Target, a UrcA family protein from an Alphaproteobacteria bacterium: MSRQLTLQATLILFLSAGPSAACDPEEMINELRAQCRDAITSAVTLIEPLKPALAAPDRNTVESKIKEATELCNSDKYSDGYTVTAKLARFIGHLEARSGIAPQL

Starting antibody Fv, VH and VL: VH: QVQLVQSGGGVVQPRRSLRLSCAASGFTLRDYSMHWVRQAPGKGLEWVAVISASGRMIYYADSVKGRFTVSRDNSKNTLYLQMNSLRAEDTSVYYCARLQQFDPSGDSFDLYLDTWGQGTLVTVSS VL: QPVLTQPPSASGSPGQRVTISCSGSSSNIGSFGVNWYQQLPGTAPKLLIYSDDKRPSGVPDRFSGSKSGTSASLAISGLQSEDEAVYYCAARDVSRNSPWVFGGGTKLTVL

Predicted starting complex, target first:
């Protein structure tokens, strides 16, 4: 019960965030996709300086996760896209620490 | 065909305002981060501003921060640059440009400005 | 003052090969892909090369790019009169205030 109410309340809050434009389900979906894609862009800009020092296994992992998150955002699976992107950001933090590069905040 | 068509330039006195427009066709503007880049007469290229796809991340060059505002109208698929408190050193051709990141044929690390508008001249003189 | 250093001019005869250099630092070329733009007189920049050595569709293969350390190079083979333009290198930089840095441009003259 509480899980379904939480999901429905979250969706209602998103749909009611603004005037008439915020009540349009297609416009809300398009905005969620844009935010999902923004998260990926942010992760890519954080990982770019590490690229020369990435060993092949780490590079393959990063590339695979970027592609996975992109497919999820484009398939309207925004929660899954955010989850993959968040795990990638944690992995980037690990790579930064190992490489002696200060995190970008 | 992916295209950026610009308008809104002109000659303006110092301390006045001007708004530039950049209309996108062949793609949805809010799917991409968009950049403004300018070029003073006879000079090189200088980055001015960026707005992220969602519009939630907006950054400016120090030379224009506090005076310029990037915005867009998704229903018109159009990007804007509002330029206030204009100075002579703002005299430039202003370009809008699209950040490509999501090209399926590209490297997932590839970030580049793939499409540029034709440019709009802004002249600030008394 | 441009962040990336390019020679201000270059020249070559039709059919010859010309190379344009671009020098940067570990904060830009050393960390990020290098892009090259062609600017014909009175026109907007056009992307020629991205990610050091990749050509977008429609760019002839006589344009090629390379990078070594903090330096990059654009090579133009089979030089044509239509190649007369200013060429800019560009890269991202770790600086948060200017995510794109550019070279000063190289004016190519076809003799």
């Amino acid at each position: 019960m509480s899980r379904q109410l939480t999901l429905q309340a979250t969706l209602i809050l998103f749909l009611s965030a603004g005037p008439s434009a915020a009540c349009d389900p297609e416009e809300m979906i398009n905005e969620l996709r844009a935010q999902c894609r923004d998260a990926i862009t942010s992760a890519v800009t954080l990982i770019e300086p590490l690229k020369p020092a990435l060993a092949a296994p780490d590079r393959n992992t990063v590339e695979s996760k970027i592609k996975e998150a992109t497919e999820l955002c484009n398939s309207d699976k925004y929660s899954d896209g955010y989850t993959v992107t968040a795990k990638l950001a944690r992995f980037i933090g690990h790579l930064e620490a190992r490489s002696g590069i200060a995190p970008q905040l | 065909q992916v295209q950026l068509v610009q308008s809104g330039g002109g000659v303006v006195q110092p301390r006045r305002s001007l708004r530039l427009s950049c209309a996108a066709s062949g793609f949805t503007l809010r799917d991409y981060s968009m950049h403004w880049v300018r070029q003073a007469p006879g000079k090189g290229l200088e980055w001015v501003a960026v707005i992220s796809a969602s519009g939630r991340m907006i950054y400016y060059a120090d030379s224009v921060k506090g005076r310029f505002t990037v915005s867009r109208d998704n229903s018109k698929n159009t990007l804007y640059l509002q330029m206030n408190s204009l100075r002579a050193e703002d005299t430039s051709v202003y370009y809008c440009a699209r950040l490509q990141q999501f090209d399926p044929s590209g490297d997932s690390f590839d970030l580049y400005l793939d499409t540029w508008g034709q440019g709009t001249l802004v002249t600030v003189s008394s | 003052q441009p962040v990336l250093t390019q020679p201000p001019s270059a020249s070559g005869s039709p059919g010859q090969r010309v190379t344009i250099s671009c020098s940067g630092s570990s904060s830009n070329i050393g960390s990020f892909g290098v892009n090259w733009y062609q600017q014909l007189p009175g026109t907007a920049p056009k992307l020629l090369i991205y990610s050091d050595d990749k050509r977008p569709s429609g760019v002839p293969d006589r344009f090629s790019g390379s990078k070594s350390g903090t330096s990059a190079s654009l090579a133009i083979s089979g030089l044509q009169s239509e190649d007369e333009a200013v060429y800019y290198c560009a890269a991202r930089d770790v600086s948060r205030n200017s995510p794109w840095v550019f070279g000063g441009g190289t004016k190519l003259t076809v003799l």

The site was a helical surface of the target, running from Asn30 through Asp38, Thr41 and Val44 to Glu48 and Lys51, with Ile66 and Thr70 alongside. CDR-H2 gathered around Asp38, CDR-H3 covered the more hydrophobic middle, and VL met Glu48. Numbering is sequential along each chain; antibody residues carry VH or VL, and unprefixed residues belong to the target. All structures and binding effects here were computed, and none was measured. Each mutant was built on and compared with the reference, the best design up to that point.

For VH p.Gln101Ile/p.Leu111Val, the prediction was that binding went up. In CDR-H3, VH Gln101 had hydrogen-bonded to Thr41 and packed against Thr41 and Val44; isoleucine kept the packing without the bond. VH Leu111 had rested on Val44, whereas valine lay against Glu48. Nearby, VH Phe109 gained a backbone hydrogen bond to Lys51, and VH Asp107 lost both a salt bridge to Arg59 and an unfavorable approach to Glu63. Isoleucine plausibly suited the methyl-rich surface, but neither edit was tested alone. Both entered the reference.

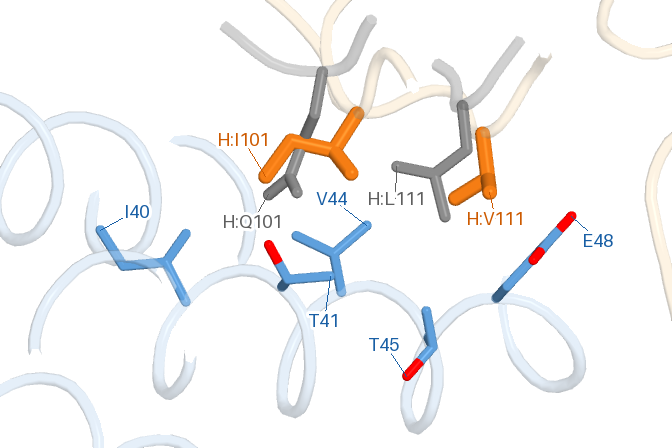
VH p.Gln101Ile/p.Leu111Val near Thr41, Val44 and Glu48, with old side chains gray, new ones orange and target residues blue. Each close-up shows one of several predicted models, with close polar atoms joined by dashes; the text counts only contacts that most of the models share.

With VH p.Ile101Asn, the model indicated severely impaired binding. Isoleucine had covered Thr41 and Val44, and with asparagine the antibody could not be placed reliably. Since glutamine had been tolerated in the starting design, asparagine was probably too short, as well as too polar, to cover this patch.

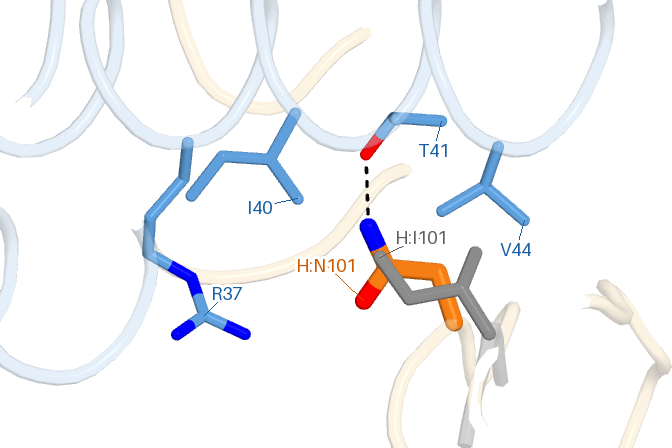
VH p.Ile101Asn beside Ile40, Thr41 and Val44.

The computed affinity of VH p.Phe102Arg/p.Asp107His trailed that of the reference. VH Phe102 had packed against Ile66, while arginine found no stable partner. VH Asp107 had only grazed Glu63 and Lys67; histidine hydrogen-bonded to Ser79, but with the antibody in a different pose. These new CDR-H3 bonds therefore belonged to another, apparently poorer, arrangement.

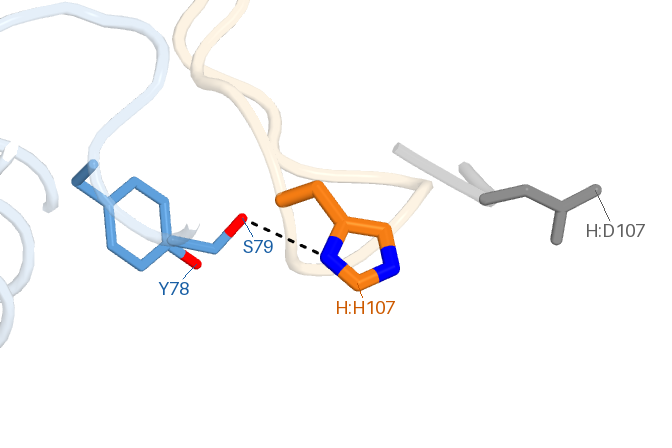
VH p.Asp107His near Tyr78 and Ser79, with the old antibody laid onto the new pose.

After VH p.Ala53Leu/p.Leu99Phe, predicted affinity was greatly reduced. VH Ala53 in CDR-H2 had bonded to Asp38 through its backbone, and VH Leu99 in CDR-H3 had just reached Thr41. The mutant gave no trustworthy pose. Both edits added bulk, so crowding against the helix was a possible cause.

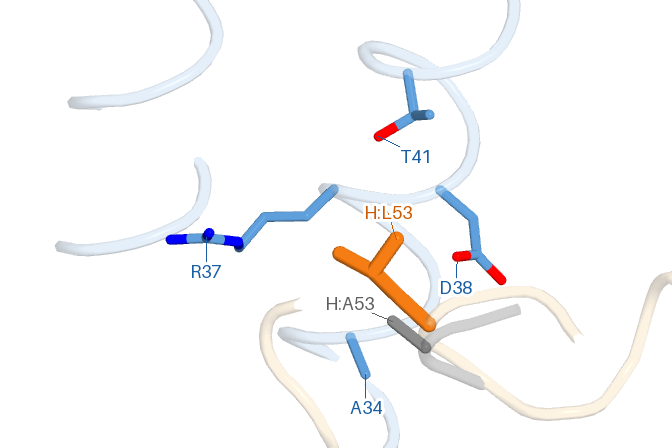
VH p.Ala53Leu among Ala34, Arg37, Asp38 and Thr41.

VH p.Arg30Thr with VL p.Arg92Leu was classed by the prediction as strongly affinity-reducing. VH Arg30 in CDR-H1 had formed salt bridges with Glu27 and Glu31 and packed on Asn30. VL Arg92 in CDR-L3 had paired with Glu48, packed on Thr45 and hydrogen-bonded to its backbone. Removing positive charge from both ends of the interface left the pose uncertain, and the share of each edit was unknown.

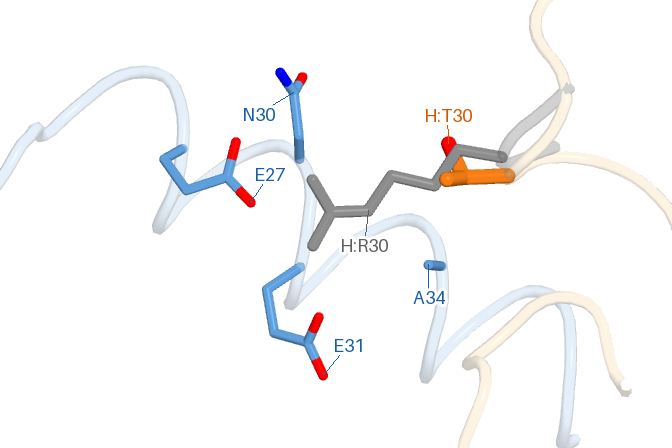
VH p.Arg30Thr near Glu27, Asn30 and Glu31, with the mutant laid onto the earlier design's pose.

VH p.Ser108Gly/p.Val111Asn was expected to be a much worse binder. Serine and glycine at VH 108 made only glancing contacts, while asparagine at VH 111 replaced valine's packing on Glu48 with a hydrogen bond. Elsewhere, VH Ile101 left Val44, and VH Phe102 moved from Ile66 to Arg37 and Ile40. The new bond apparently did not pay for the disturbed CDR-H3 packing, which a flexible glycine may have encouraged.

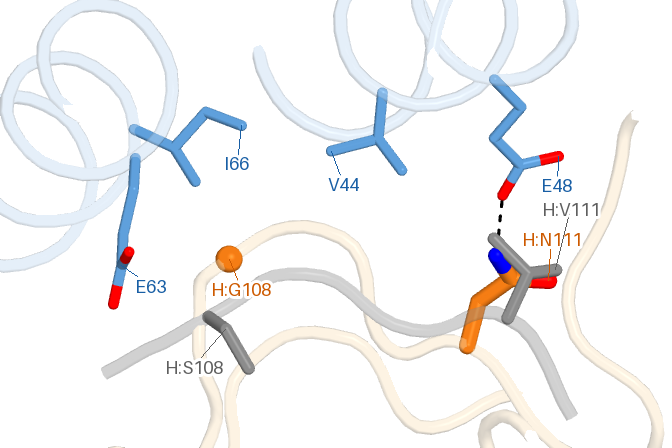
VH p.Ser108Gly/p.Val111Asn with Val44, Glu48, Glu63 and Ile66.

The computed call for VH p.Ser54Thr was that binding fell steeply. VH Ser54 in CDR-H2 had sat against Ala34 and Gln35, hydrogen-bonding to Asp38 through both backbone and side chain. Threonine retained a hydroxyl, yet no dependable pose emerged. Its extra methyl group probably did not fit so close to the helix.

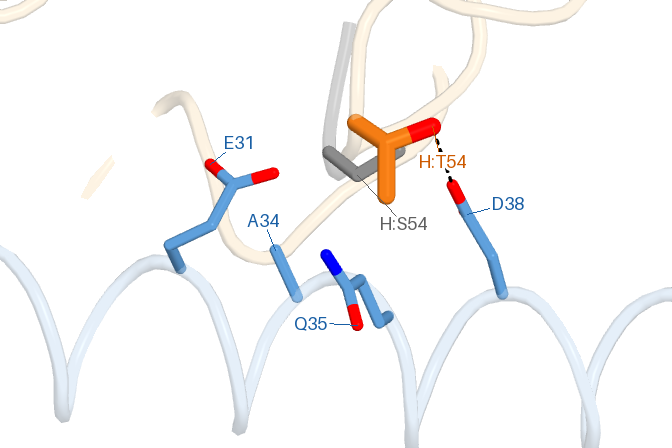
VH p.Ser54Thr beside Ala34, Gln35 and Asp38.

For VH p.Ser33Gln/p.Ser52Gly, the model indicated improved binding. At VH 33 in CDR-H1, glutamine brushed Thr41 much as serine had. At VH 52 in CDR-H2, glycine gave up serine's hydrogen bond to Asp38 and remained only in faint contact. The contacts did not explain the gain, though they showed that this bond was dispensable in the pair. Both edits were carried forward.

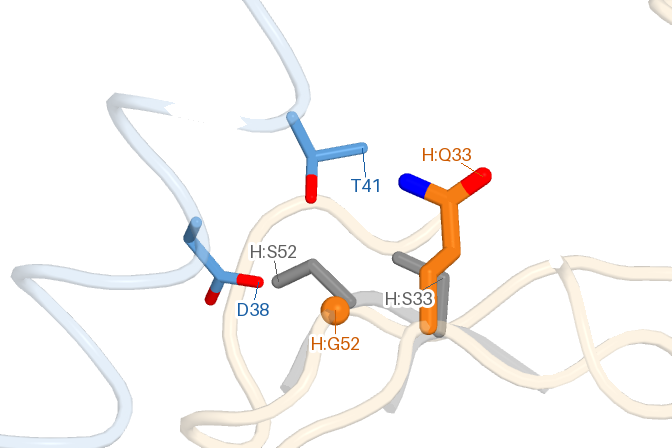
VH p.Ser33Gln/p.Ser52Gly near Asp38 and Thr41.

The predicted affinity of VH p.Arg30Asn/p.Ile101Phe lay far below that of the reference. VH Arg30 by now only packed on Asn30; asparagine kept this contact and added a hydrogen bond to the target backbone there. Phenylalanine at VH 101 retained isoleucine's contacts with Ile40, Thr41 and Val44 and also reached Ile66. However, VH Phe102 lost Ile66, VH Phe109 lost Val44 and its bond to Lys51, and VH Asp110 approached the like-charged Glu48. The ring may have displaced its neighbors, although it was not tested alone.

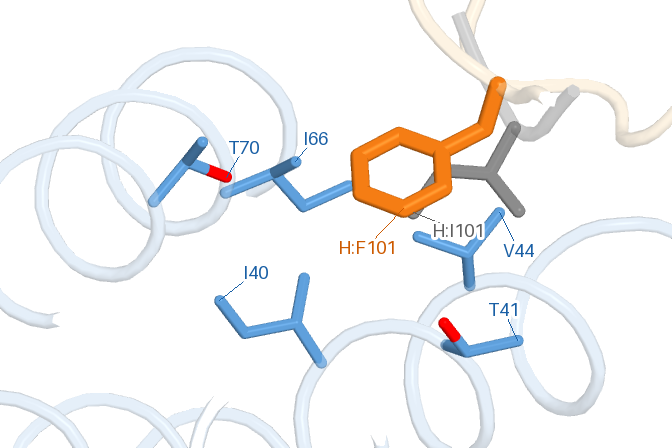
VH p.Ile101Phe among Ile40, Thr41, Val44 and Ile66.

After VH p.Ser54Leu with VL p.Gly33Tyr, modelled affinity was sharply reduced. Leucine removed the hydroxyl that bonded to Asp38, and tyrosine put a large ring in CDR-L1 where glycine had skimmed Glu48. The complex could not be modelled with confidence. This agreed with a tight space at VH 54, though the tyrosine may also have contributed.

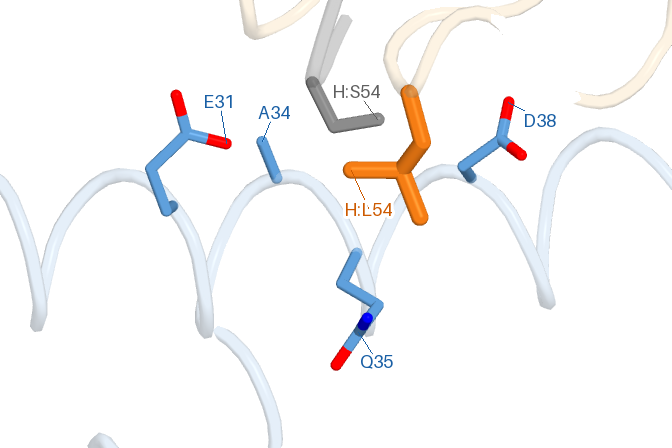
VH p.Ser54Leu beside Ala34, Gln35 and Asp38.

VL p.Ser31Asn/p.Arg92His was predicted to be strongly affinity-reducing. VL Ser31 in CDR-L1 had lain at the fringe of Glu48 and Pro49, whereas VL Arg92 had packed on Thr45 and formed a salt bridge with Glu48. No reliable pose remained. Histidine, shorter and mostly neutral, was unlikely to replace that bridge, making VL 92 the likelier cause.

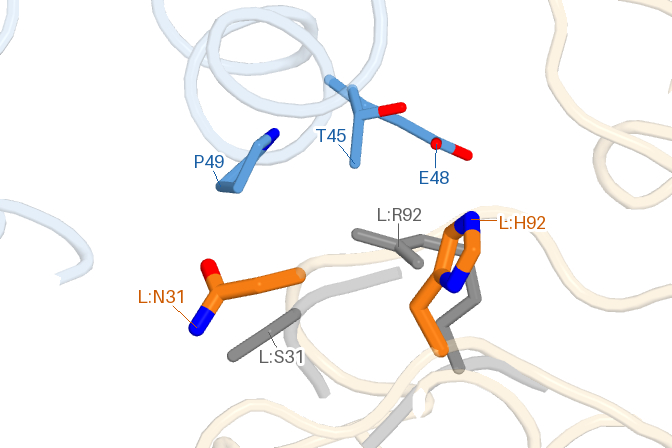
VL p.Ser31Asn/p.Arg92His near Thr45, Glu48 and Pro49.

VH p.Ser54Thr/p.Arg56Gly was expected to bind much more poorly. VH Ser54 had still been bonded to Asp38, while VH Arg56 had scarcely met Gln35. The pose was again unresolved. Threonine alone had already done this, and a flexible glycine nearby in CDR-H2 offered no rescue.

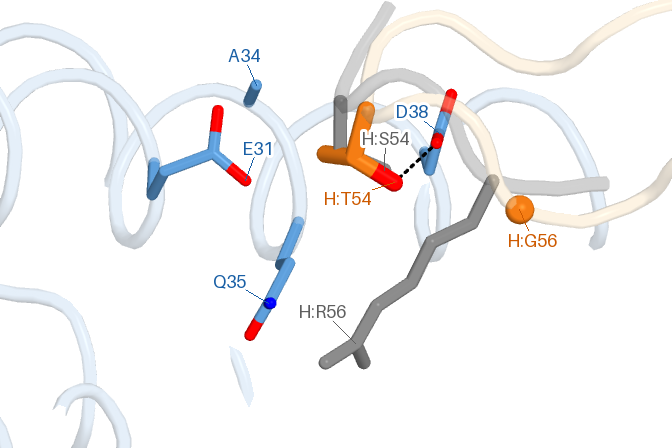
VH p.Ser54Thr/p.Arg56Gly with Glu31, Ala34, Gln35 and Asp38.

For VH p.Phe102Ile with VL p.Phe32His, the prediction was that binding stayed roughly flat. Isoleucine lost phenylalanine's hold on Ile66. In CDR-L1, histidine preserved the ring packing against Glu48 and Pro49 and added a hydrogen bond to Glu48. A loss and a gain may have cancelled, or both may have been minor. Neither edit was kept.

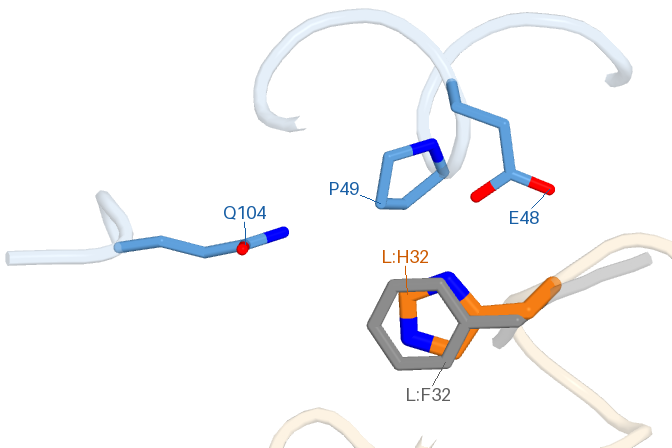
VL p.Phe32His near Glu48, Pro49 and Gln104.

With VH p.Arg56Ile and VL p.Gly33Asn, the model indicated impaired binding. Isoleucine packed on Gln35, which arginine had only grazed. Asparagine turned glycine's light touch on Glu48 into packing and a backbone hydrogen bond. These added contacts did not account for the decline, and the reference stood.

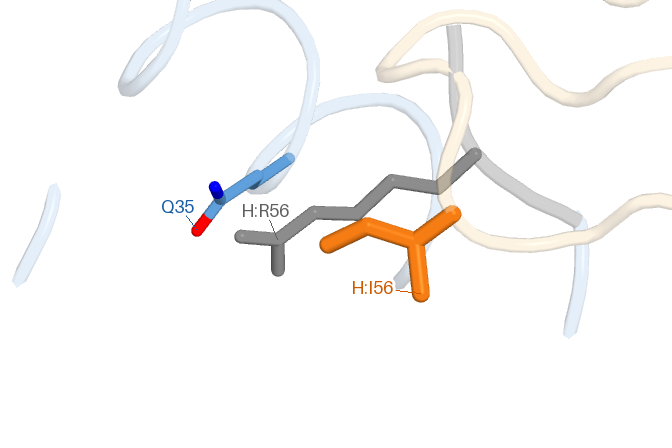
VH p.Arg56Ile beside Gln35.

The predicted affinity of VH p.Arg30Leu exceeded that of the reference. Arginine had packed only on Asn30, while leucine lay across Asn30, Arg33 and Ala34. A compact hydrophobic side chain probably suited Ala34 and the aliphatic stem of Arg33, and it removed a positive charge near that arginine. The edit was kept, and its success suggested that lost charge at VH 30 was not enough to explain the earlier threonine and asparagine mutants.

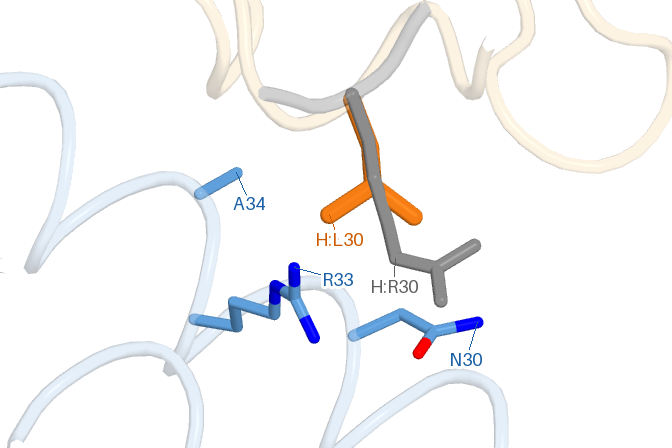
VH p.Arg30Leu with Asn30, Arg33 and Ala34.

This mutant, carrying VH p.Arg30Leu/p.Ser33Gln/p.Ser52Gly/p.Gln101Ile/p.Leu111Val and an unchanged VL, was the best overall. It had a confidently modelled interface and was predicted to bind far better than the starting design.

Final sequence: VH: QVQLVQSGGGVVQPRRSLRLSCAASGFTLLDYQMHWVRQAPGKGLEWVAVIGASGRMIYYADSVKGRFTVSRDNSKNTLYLQMNSLRAEDTSVYYCARLQIFDPSGDSFDVYLDTWGQGTLVTVSS VL: QPVLTQPPSASGSPGQRVTISCSGSSSNIGSFGVNWYQQLPGTAPKLLIYSDDKRPSGVPDRFSGSKSGTSASLAISGLQSEDEAVYYCAARDVSRNSPWVFGGGTKLTVL

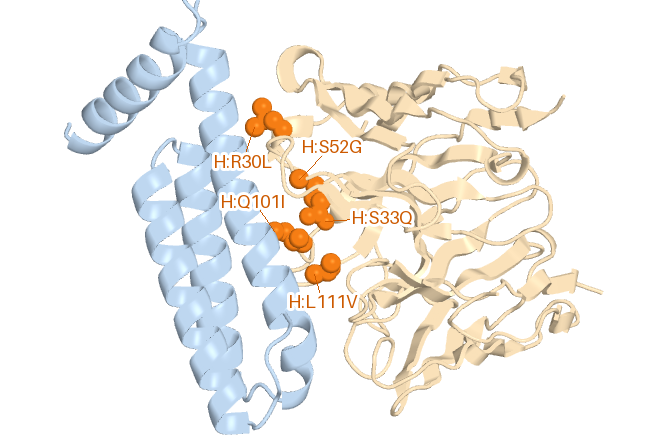
The whole final complex, with the target pale blue, the antibody pale orange and side chains that differ from the start as orange spheres.

The predictions favored close hydrophobic packing along the target's helices: leucine at VH 30 over Arg33 and Ala34, and isoleucine at VH 101 over Thr41 and Val44, accompanied by valine at VH 111. VH Phe109, never edited, spanned Val44, Ile47, Val62 and Ile66, while VH Phe102 rested on Ile66 and Thr70 but appeared more replaceable. Among polar contacts, the predictions favored small residues facing Asp38, above all serine at VH 54, and arginine at VL 92 opposite Glu48, although that arginine was only changed in pairs. The unedited VH Asp31 added salt bridges to Arg33 and Arg37, and VH Asp110 paired with Lys51.

The changes to avoid, by the same predictions, were a larger residue at VH 54 and asparagine at VH 101 and, less certainly, bulk at VH 53, a ring at VH 101 or loss of VL Arg92. Extra hydrogen bonds were a poor guide on this surface, especially when they came with disturbed CDR-H3 packing.